Binding this site means satisfying several kinds of chemistry at once. A small nonpolar patch asks for greasy contact, while nearby arginines and acidic side chains ask for matching charges and hydrogen bonds. Between them runs an exposed strand edge whose backbone can pair with a binder loop. The target is diadenosine hexaphosphate hydrolase from Rhodobacterales, and the binder is a nanobody. Every pose here is modelled, and every effect on binding is a calculated interface score, not a laboratory result.

Target sequence: MTEGLMKTWTDLVQPLLRRPRQLQVAAICYRDAPLGRQVLLITSRGTGRWIVPKGWPIDGLNAVEAALQEAWEEAGVKARVERAEPAGHFDYDKRHDEGYETPVEAHVFKVCIDRLEDSYPEAGERDRQWFTPEEAANRVQEPGLQAILRQM

Starting nanobody: EVQLVESGGGLVEAGGSLRLSCVASGLTFSDYLMAWFRQVPGQEREFVSHIDSSGGTGYYADSVKGRFTISRDNAKNAMYLQMNELKPDDTAVYYCAAESLSSWSTSPDDILVFWGQGTQVTVSS

Co-folded model of the target and the binder:
Amino acid sequence: MTEGLMKTWTDLVQPLLRRPRQLQVAAICYRDAPLGRQVLLITSRGTGRWIVPKGWPIDGLNAVEAALQEAWEEAGVKARVERAEPAGHFDYDKRHDEGYETPVEAHVFKVCIDRLEDSYPEAGERDRQWFTPEEAANRVQEPGLQAILRQM
Amino acid sequence: EVQLVESGGGLVEAGGSLRLSCVASGLTFSDYLMAWFRQVPGQEREFVSHIDSSGGTGYYADSVKGRFTISRDNAKNAMYLQMNELKPDDTAVYYCAAESLSSWSTSPDDILVFWGQGTQVTVSS
Repeated sequence: MTEGLMKTWTDLVQPLLRRPRQLQVAAICYRDAPLGRQVLLITSRGTGRWIVPKGWPIDGLNAVEAALQEAWEEAGVKARVERAEPAGHFDYDKRHDEGYETPVEAHVFKVCIDRLEDSYPEAGERDRQWFTPEEAANRVQEPGLQAILRQM
Repeated sequence: EVQLVESGGGLVEAGGSLRLSCVASGLTFSDYLMAWFRQVPGQEREFVSHIDSSGGTGYYADSVKGRFTISRDNAKNAMYLQMNELKPDDTAVYYCAAESLSSWSTSPDDILVFWGQGTQVTVSS
């Protein structure tokens, strides 16, 4: 098979065979503490990995509003839309209970919090902890998220 | 009562090394970001380095990158600053600081920070 045919296959056909990415929203919740910025991570329910709050788009909410809703439900974050701004995106493969994975593109908002609450929908189901941006990047697994955290 | 006690300062010739220690008591050390600041009389305190509660990679001011190394030992409630290739411009009082990384219900305005009394570092030409 000639190199030209392999290039044509790669350029024209292989992209069409890729699975479509599903869209999520994510929140990097931060506070500006006296000695430096801190970011919030939570544990995933299944594997206990350190992640940021994230979830599917919500009918009736725009992307930043949906990200703030997830930050509230999963991490107890209270914050205002005016204190949130886009911060890029990262890719990951979401594992489903049935054992298969689907590709996800998570659109990130960085969110300056007003406060944390101790009573919130998923309290007791996840751990949450403050980290410096660099240590948070060391704890998460997704390279794109690591890059966004290191820019905080 | 929270106390942070620095030690290891002194007089050293340019190009020399010192190792600062900070021992903490009265707090749950692993809940705290630990930091070094320094101050020359008549100037504002200057950030030097900090290290997250888990003891990962330290973060450094540009003026000390590559020469200073921060570390912590949570079992000993201690933080350290290894200072190599010291320059006269490093002369200052060095302060240990601790800032809460607690996830409790806390407004950013209420985050507790504690300071040590400082240790003098003098680098002669």

Residues are counted straight along each chain, not by an antibody scheme. In the starting model, the binder's CDR3 does most of the work. Its Glu99 and Ile111 lie against the target's Ala33 and Pro34, Leu101 covers Gln38 and Trp130, and Ser103 and Ser105 reach Arg128 and Asp118. From CDR2, His50 and Asp52 meet the target's Thr132, with Asp52 also against Glu135. This is the first incumbent.

The first candidate is p.Ser105Val, in CDR3. Ser105 hydrogen-bonds through its side chain to Asp118 and to the backbone of Leu116, and its own backbone also bonds Asp118. The swap comes out ahead in the prediction and becomes the incumbent. Val105 now offers only a backbone hydrogen bond, to the target's Arg31, while the binder's Leu101 gains a backbone pairing with Trp130 and contact with Phe131. Valine's side chain cannot hydrogen-bond, so the gain probably comes from the loop resettling.

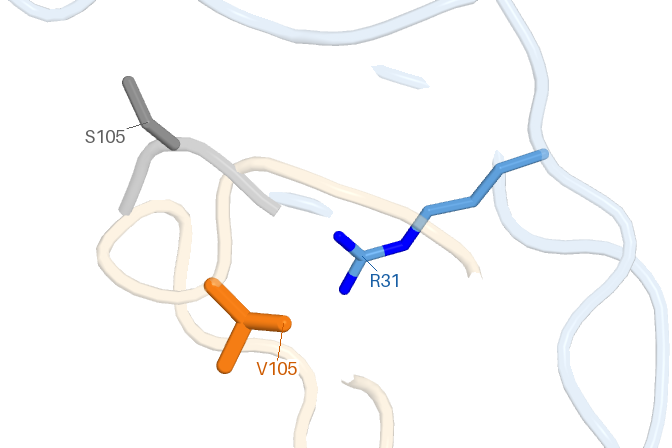
Close-up of p.Ser105Val, with the old side chain in gray, the new one in orange and the target's Arg31 in blue. In every panel, a dashed line is a polar contact in that particular model; the text counts only contacts that most of the models share.

Next comes p.Ser103Pro + p.Val105Gly, two swaps in the same loop. Ser103 packs on Arg128 and bonds its backbone; Val105 holds Arg31 through its own backbone. Predicted affinity rises, and both swaps are carried forward. Pro103 makes a backbone hydrogen bond to Arg128 and packs on Arg128 and Gln129, while Gly105 turns its backbone to Asp118. The binder's Trp104 now lies against Asp118, Tyr120 and Arg128, though Asp52 loses its hydrogen bonds to Thr132. The contacts don't show which swap matters more.

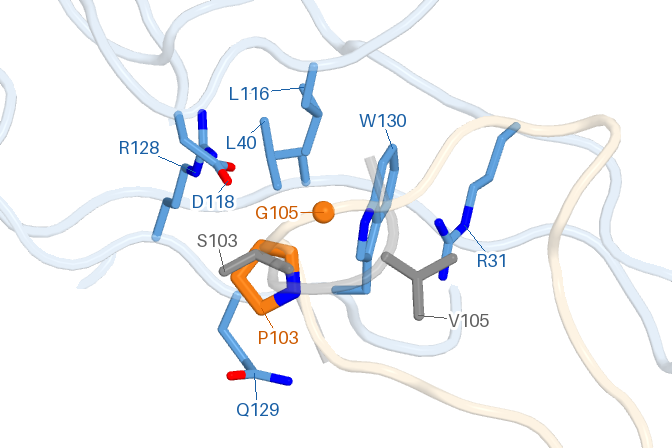
Close-up of p.Ser103Pro + p.Val105Gly near the target's Asp118, Arg128, Gln129 and Trp130.

The third candidate, p.Ala97Trp, changes a small residue at the base of CDR3 that only grazes the target's Leu35. It is strongly disfavored by the calculation, and the incumbent stays. The model finds no dependable placement for Trp97, so its contacts cannot be read. A large ring probably has too little room where alanine sat.

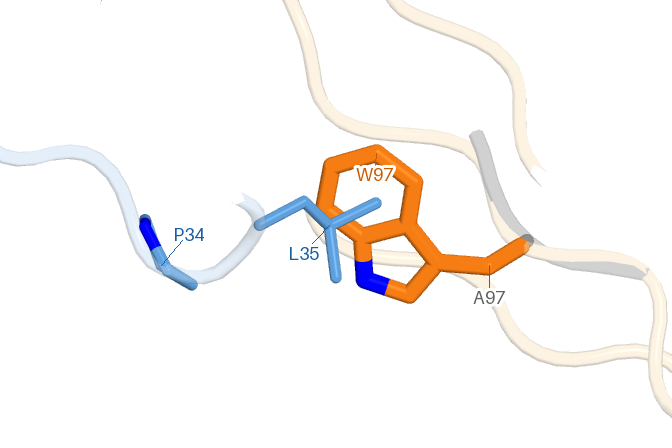
Close-up of p.Ala97Trp, laid onto the earlier design's pose, near the target's Pro34 and Leu35.

Now p.Leu33Met + p.Asp52Asn + p.Ser107Ala, spread over all three CDRs. Leu33 lightly meets Leu35 and Thr132, Asp52 packs on Glu135 despite the shared negative charge, and Ser107 grazes Asp114 and Arg115. The candidate comes out behind in the prediction and is set aside. Met33 packs more fully on Leu35 and Thr132, and Asn52 touches Phe131 and Glu135, but Ala107 holds nothing steadily and Trp104 leaves Tyr120. These mixed changes don't explain the drop or assign it to one swap.

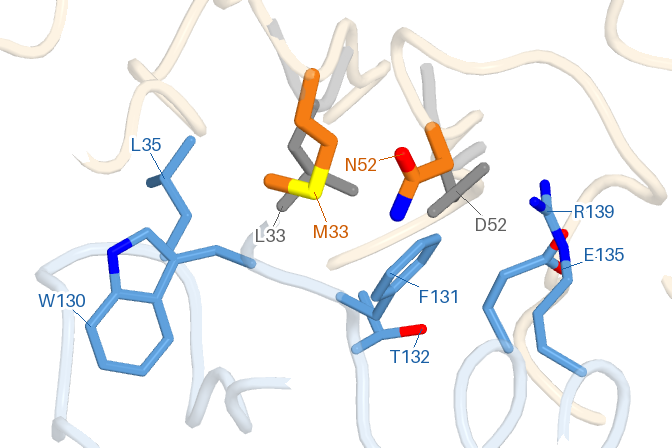
Close-up of p.Asp52Asn and p.Leu33Met near the target's Leu35, Phe131, Thr132 and Glu135.

The next candidate is p.Thr57Asn + p.Ser107Asn + p.Val113Ala. Thr57, in CDR2, brushes Glu135 and Asn138; Ser107 brushes Asp114 and Arg115; Val113, late in CDR3, packs on Pro34 and Leu35. Predicted binding is improved, and all three swaps join the incumbent. Asn57 hydrogen-bonds to Glu135, Asn107 still only grazes Arg115, and Ala113 keeps both nonpolar contacts. Asparagine's polar side chain plausibly suits the acidic Glu135, but the gain belongs to the set.

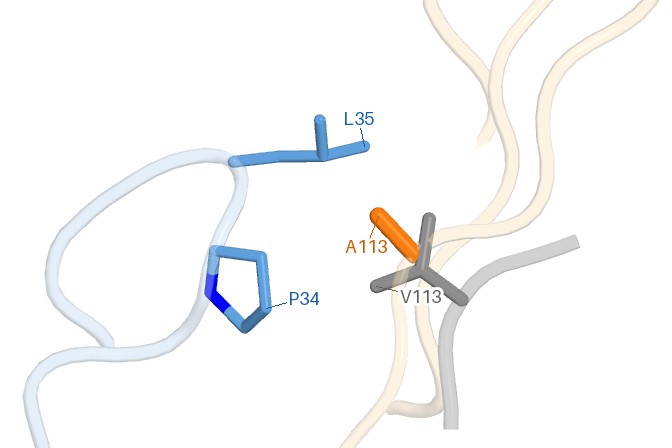
Close-up of p.Val113Ala near the target's Pro34 and Leu35.

A single swap follows in CDR2: p.Asp52Lys. In the incumbent, Asp52 forms a salt bridge with the target's Arg139 while sitting close to the like-charged Glu135. The modelled interface deteriorates sharply, and the swap is dropped. Lys52 does the reverse, pairing with Glu135 and crowding Arg139 with a second positive charge. That new repulsion is a likely part of the cost, along with the loss of Asn57's bond to Glu135 and of Pro108's contacts with Ile113 and Asp114.

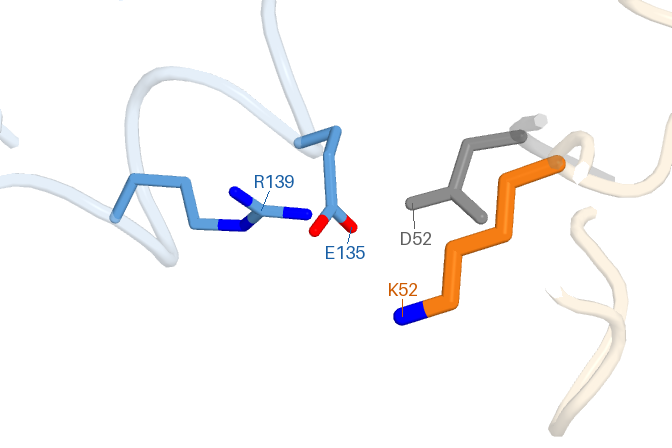
Close-up of p.Asp52Lys near the target's Glu135 and Arg139.

The candidate p.Ser54Glu + p.Pro103Val + p.Ile111Gln changes one CDR2 and two CDR3 residues. Ser54 skims Arg139, Pro103 packs on Arg128 and Gln129, and Ile111 packs on Arg31, Ala33 and Pro34. Predicted affinity falls heavily, leaving the incumbent in place. Glu54 still only skims Arg139. Val103 actually touches more, adding Leu116 and Trp130, but Gln111 has no steady contact. Putting a polar side chain where isoleucine met Ala33 and Pro34 may be costly, though the three swaps are not separated.

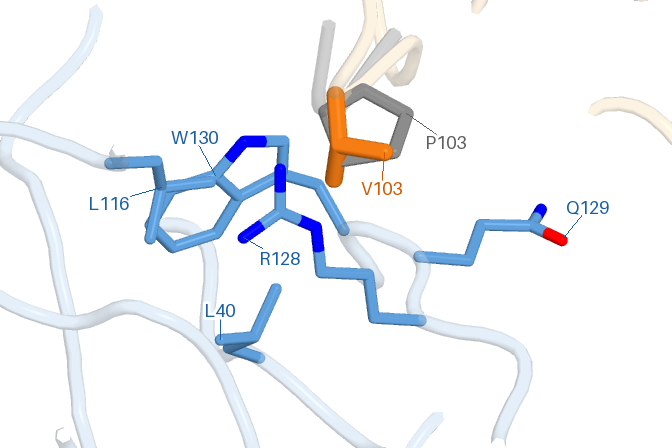
Close-up of p.Pro103Val near the target's Leu116, Arg128, Gln129 and Trp130.

With p.Trp104Ser, one large aromatic residue in CDR3 is tested alone. Trp104 packs on the target's Asp118, Tyr120 and Arg128. Predicted binding is essentially unchanged, so the incumbent is kept. Ser104 only skims Leu116, Asp118 and Arg128, and the salt bridge from Asp52 to Arg139 disappears as well. The tryptophan's broad contact seems to contribute little here, perhaps because its neighbors are mostly polar or charged.

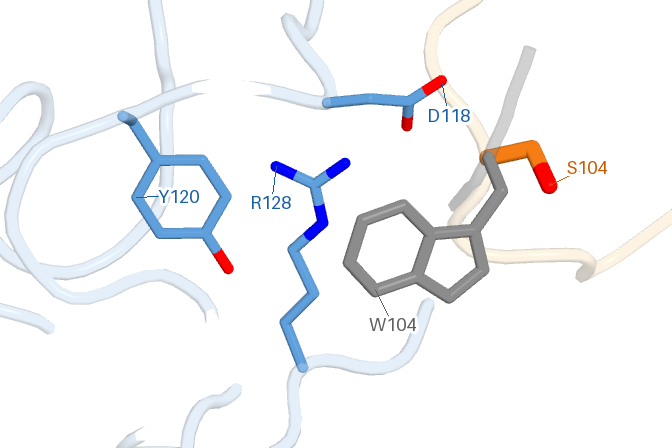
Close-up of p.Trp104Ser near the target's Asp118, Tyr120 and Arg128.

Then p.Pro103Glu + p.Asn107Ser, again in CDR3. Pro103 holds Arg128 by a backbone hydrogen bond and packs on it and Gln129; Asn107 grazes Arg115. The pair falls far behind in the prediction and goes no further. Glu103 might be expected to attract Arg128, yet its only listed contact is a backbone bond to Arg31, and Ser107 merely grazes Asp114. The bond from Asn57 to Glu135 is lost too. Opposite charge nearby evidently does not guarantee a modelled contact.

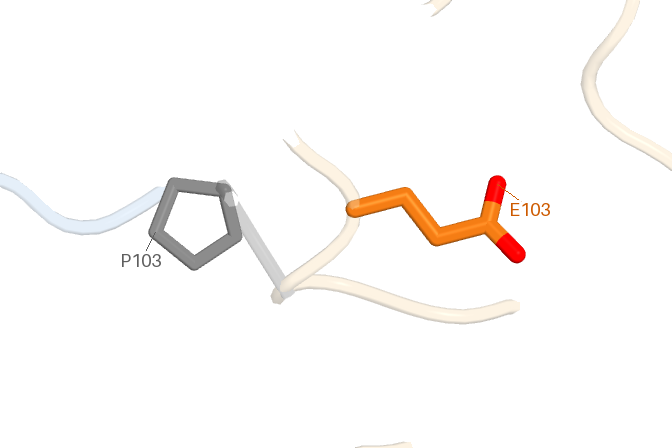
Close-up of p.Pro103Glu, with the old binder laid onto the new pose and no target residue near enough to be drawn.

The next pair is p.His50Asn + p.Ala98Arg. His50, in CDR2, packs on Thr132, and Ala98, at the start of CDR3, lies lightly near Leu35. Together they are strongly disfavored by the calculation, and the incumbent remains. Neither new residue has a trustworthy modelled position. A long, charged arginine beside nonpolar Leu35 is a plausible source of trouble, but the loss of His50 could matter as much.

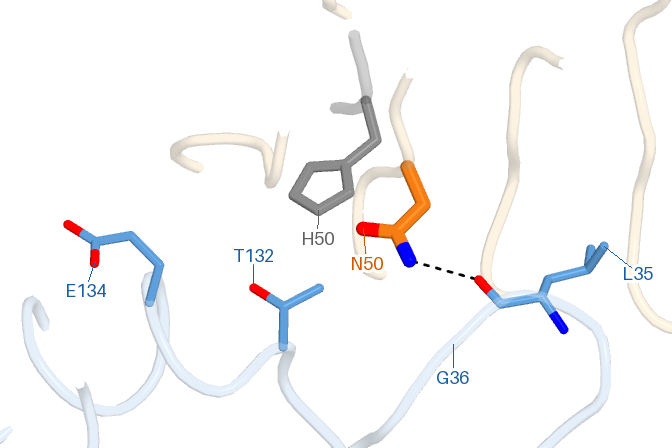
Close-up of p.His50Asn near the target's Leu35, Gly36, Thr132 and Glu134.

Three CDR3 swaps come together in p.Leu101Trp + p.Ser102Val + p.Pro108Arg. Leu101 packs on Gln38 and Trp130 and bonds Gln129 through its backbone; Ser102 skims Arg31, Gln129 and Trp130; Pro108 packs on Ile113, Asp114 and Arg115. The modelled interface deteriorates greatly, and none is kept. The new placements are too uncertain to interpret. Added bulk at 101 and positive charge at 108, close to Arg115, are both possible causes.

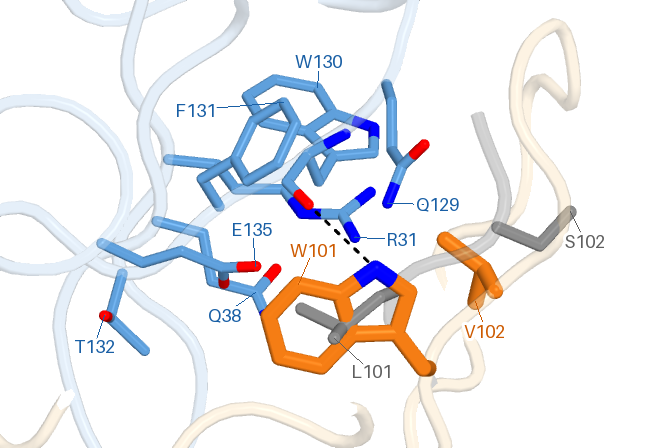
Close-up of p.Leu101Trp and p.Ser102Val near the target's Arg31, Gln38, Gln129 and Trp130.

Another CDR3 set is p.Pro103Ser + p.Trp104Thr + p.Ile111Tyr. The old residues cover Arg128 and Gln129 (Pro103), Asp118, Tyr120 and Arg128 (Trp104), and Arg31, Ala33 and Pro34 (Ile111). Predicted binding is reduced, and the incumbent stands. Ser103 adds side-chain hydrogen bonds to Arg128 but leaves Gln129, Thr104 only grazes Asp118, and Tyr111 keeps Arg31 alone. The lost nonpolar contact at 111 is one likely contributor.

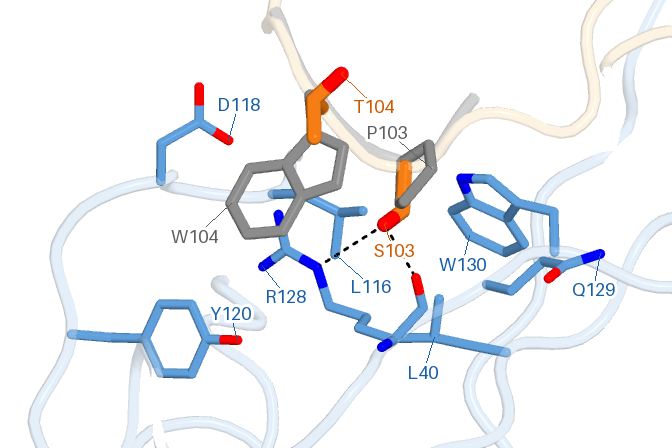
Close-up of p.Pro103Ser and p.Trp104Thr near the target's Asp118, Tyr120, Arg128 and Gln129.

Position 50 returns in p.His50Pro + p.Asn57Lys + p.Ala98Glu. His50 packs on Thr132, Asn57 hydrogen-bonds to Glu135, and Ala98 skims Leu35. This candidate lands far behind in the prediction and is discarded. Lys57 could in principle pair with Glu135, but the model gives no reliable position for any of the three, so the contacts leave the result unexplained.

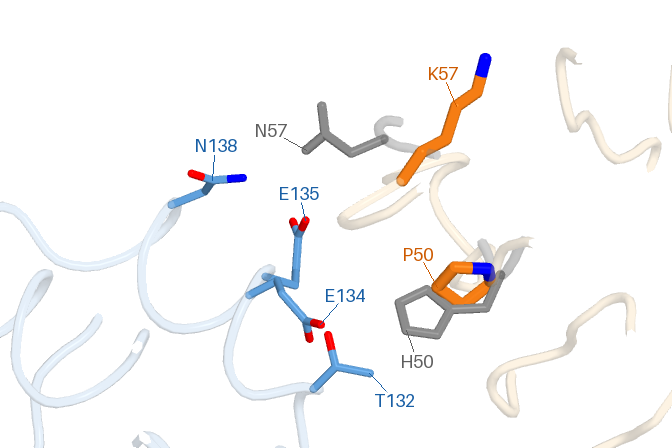
Close-up of p.His50Pro and p.Asn57Lys, laid onto the earlier design's pose, near the target's Thr132, Glu134, Glu135 and Asn138.

The candidate p.Asp52His + p.Leu101Phe joins CDR2 to CDR3. Asp52 pairs with Arg139 beside Glu135; Leu101 packs on Gln38 and Trp130 and bonds Gln129 through its backbone. Predicted affinity drops steeply, so both swaps are left behind. His52 hydrogen-bonds to the backbone of Trp130 instead, and Phe101 adds Phe131 to its packing but gives up Gln129. Losing aspartate's negative charge near Arg139 may hurt, though the pair leaves the blame shared.

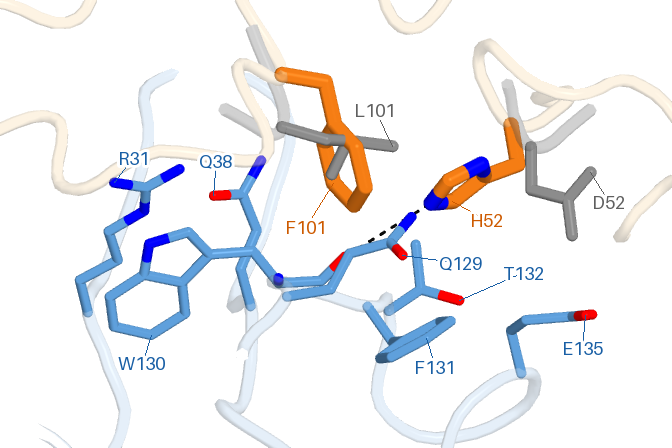
Close-up of p.Leu101Phe and p.Asp52His near the target's Gln38, Trp130, Phe131 and Glu135.

Next is p.Ala98Gly + p.Ser102Phe. Ala98 lies lightly near Leu35, and Ser102 skims Arg31, Gln129 and Trp130. The calculation strongly disfavors the pair, and the incumbent holds. Gly98 still grazes Leu35, while Phe102 finds only light contact with Gln129 and Trp130. Elsewhere, Asp52 loses Arg139 and Asn57 loses its bond to Glu135. The phenylalanine's bulk appears to buy no firm packing.

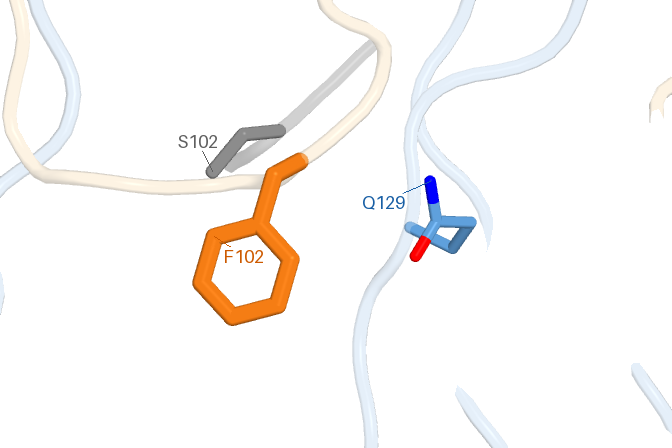
Close-up of p.Ser102Phe near the target's Gln129.

Position 101 is now tested alone with p.Leu101Ile. Leu101 packs on Gln38 and Trp130 and bonds Gln129 through its backbone. The swap comes out behind in the prediction and is not adopted. Ile101 keeps the backbone bond but no longer packs on Gln38 or Trp130. Since both side chains are nonpolar and equal in size, the difference in shape is the likely reason.

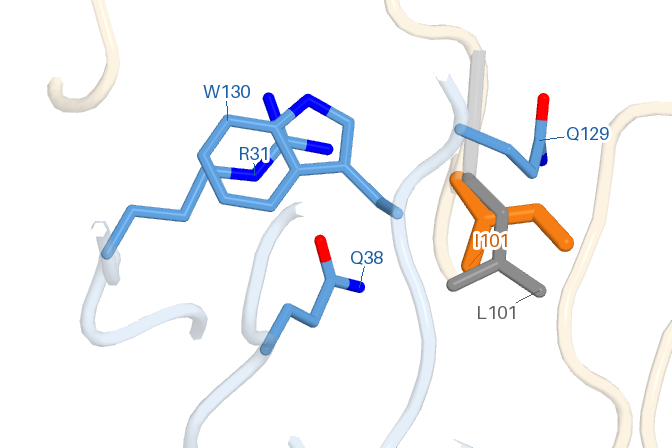
Close-up of p.Leu101Ile near the target's Arg31, Gln38, Gln129 and Trp130.

The last candidate is p.Ser54Gly + p.Ser100Asp + p.Pro108Ala. Ser54 skims Arg139, Ser100 bonds Arg31 and Gln38 through its backbone, and Pro108 packs on Ile113, Asp114 and Arg115. Predicted affinity is about the same, so the incumbent stays. Gly54 touches nothing steadily, Asp100 keeps both backbone bonds, and Ala108 retains Ile113 and pairs with Asp114 through its backbone. Asp52 trades Arg139 for Thr132, and Asn57 loses Glu135. These gains and losses seem to balance.

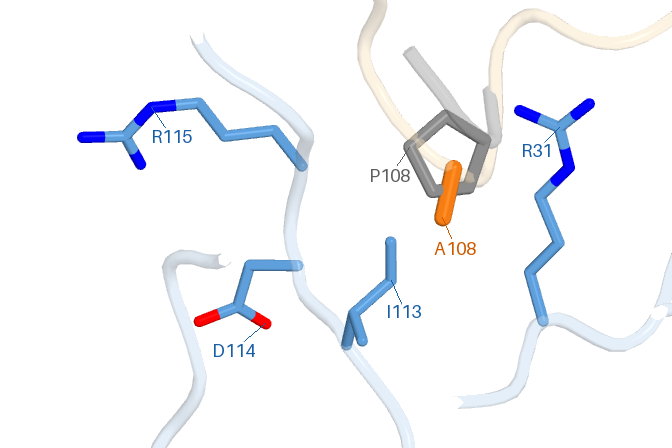
Close-up of p.Pro108Ala near the target's Arg31, Ile113, Asp114 and Arg115.

The overall best is therefore the candidate that introduced Asn57, Asn107 and Ala113 on top of Pro103 and Gly105. Its predicted binding is far better than the starting design's.

Best design: EVQLVESGGGLVEAGGSLRLSCVASGLTFSDYLMAWFRQVPGQEREFVSHIDSSGGNGYYADSVKGRFTISRDNAKNAMYLQMNELKPDDTAVYYCAAESLSPWGTNPDDILAFWGQGTQVTVSS

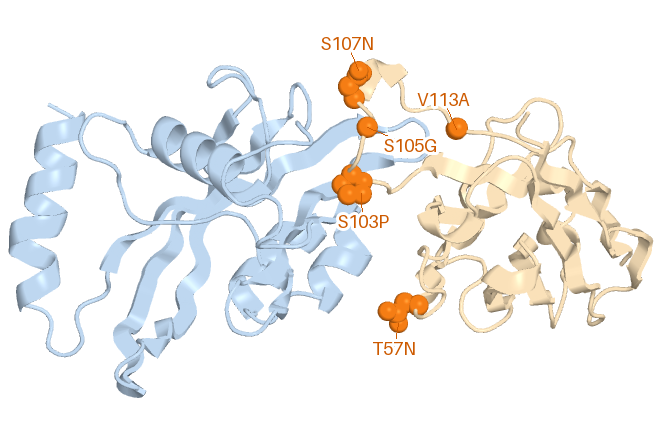
The whole final complex, with the target in pale blue, the binder in pale orange and the side chains that differ from the start as orange spheres.

The predictions favor a binder whose CDR3 carries most of the interface. At 101, leucine fits best against the target's Gln38 and Trp130: isoleucine alone is worse, and tryptophan and phenylalanine fail in company. At 111, a nonpolar isoleucine suits Ala33 and Pro34, while glutamine and tyrosine appear only in losing sets. Proline at 103 and glycine at 105 are favored together, and valine, glutamate and serine at 103 all lose alongside other swaps. Small residues are the safer choice at 97, 98 and 102, with the clearest evidence at 97.

In CDR2, aspartate at 52 is preferred beside Arg139 and Glu135, and lysine there is a clear thing to avoid. The salt bridge itself may not be essential, since it vanishes in two candidates that hold level. Asparagine at 57 offers Glu135 a polar partner, and His50 is best left against Thr132, though neither is tested alone. Some positions look forgiving: 104 accepts serine, and 54, 100 and 108 accept glycine, aspartate and alanine together. Above all, the predictions warn against adding bulk or charge merely because a partner lies nearby.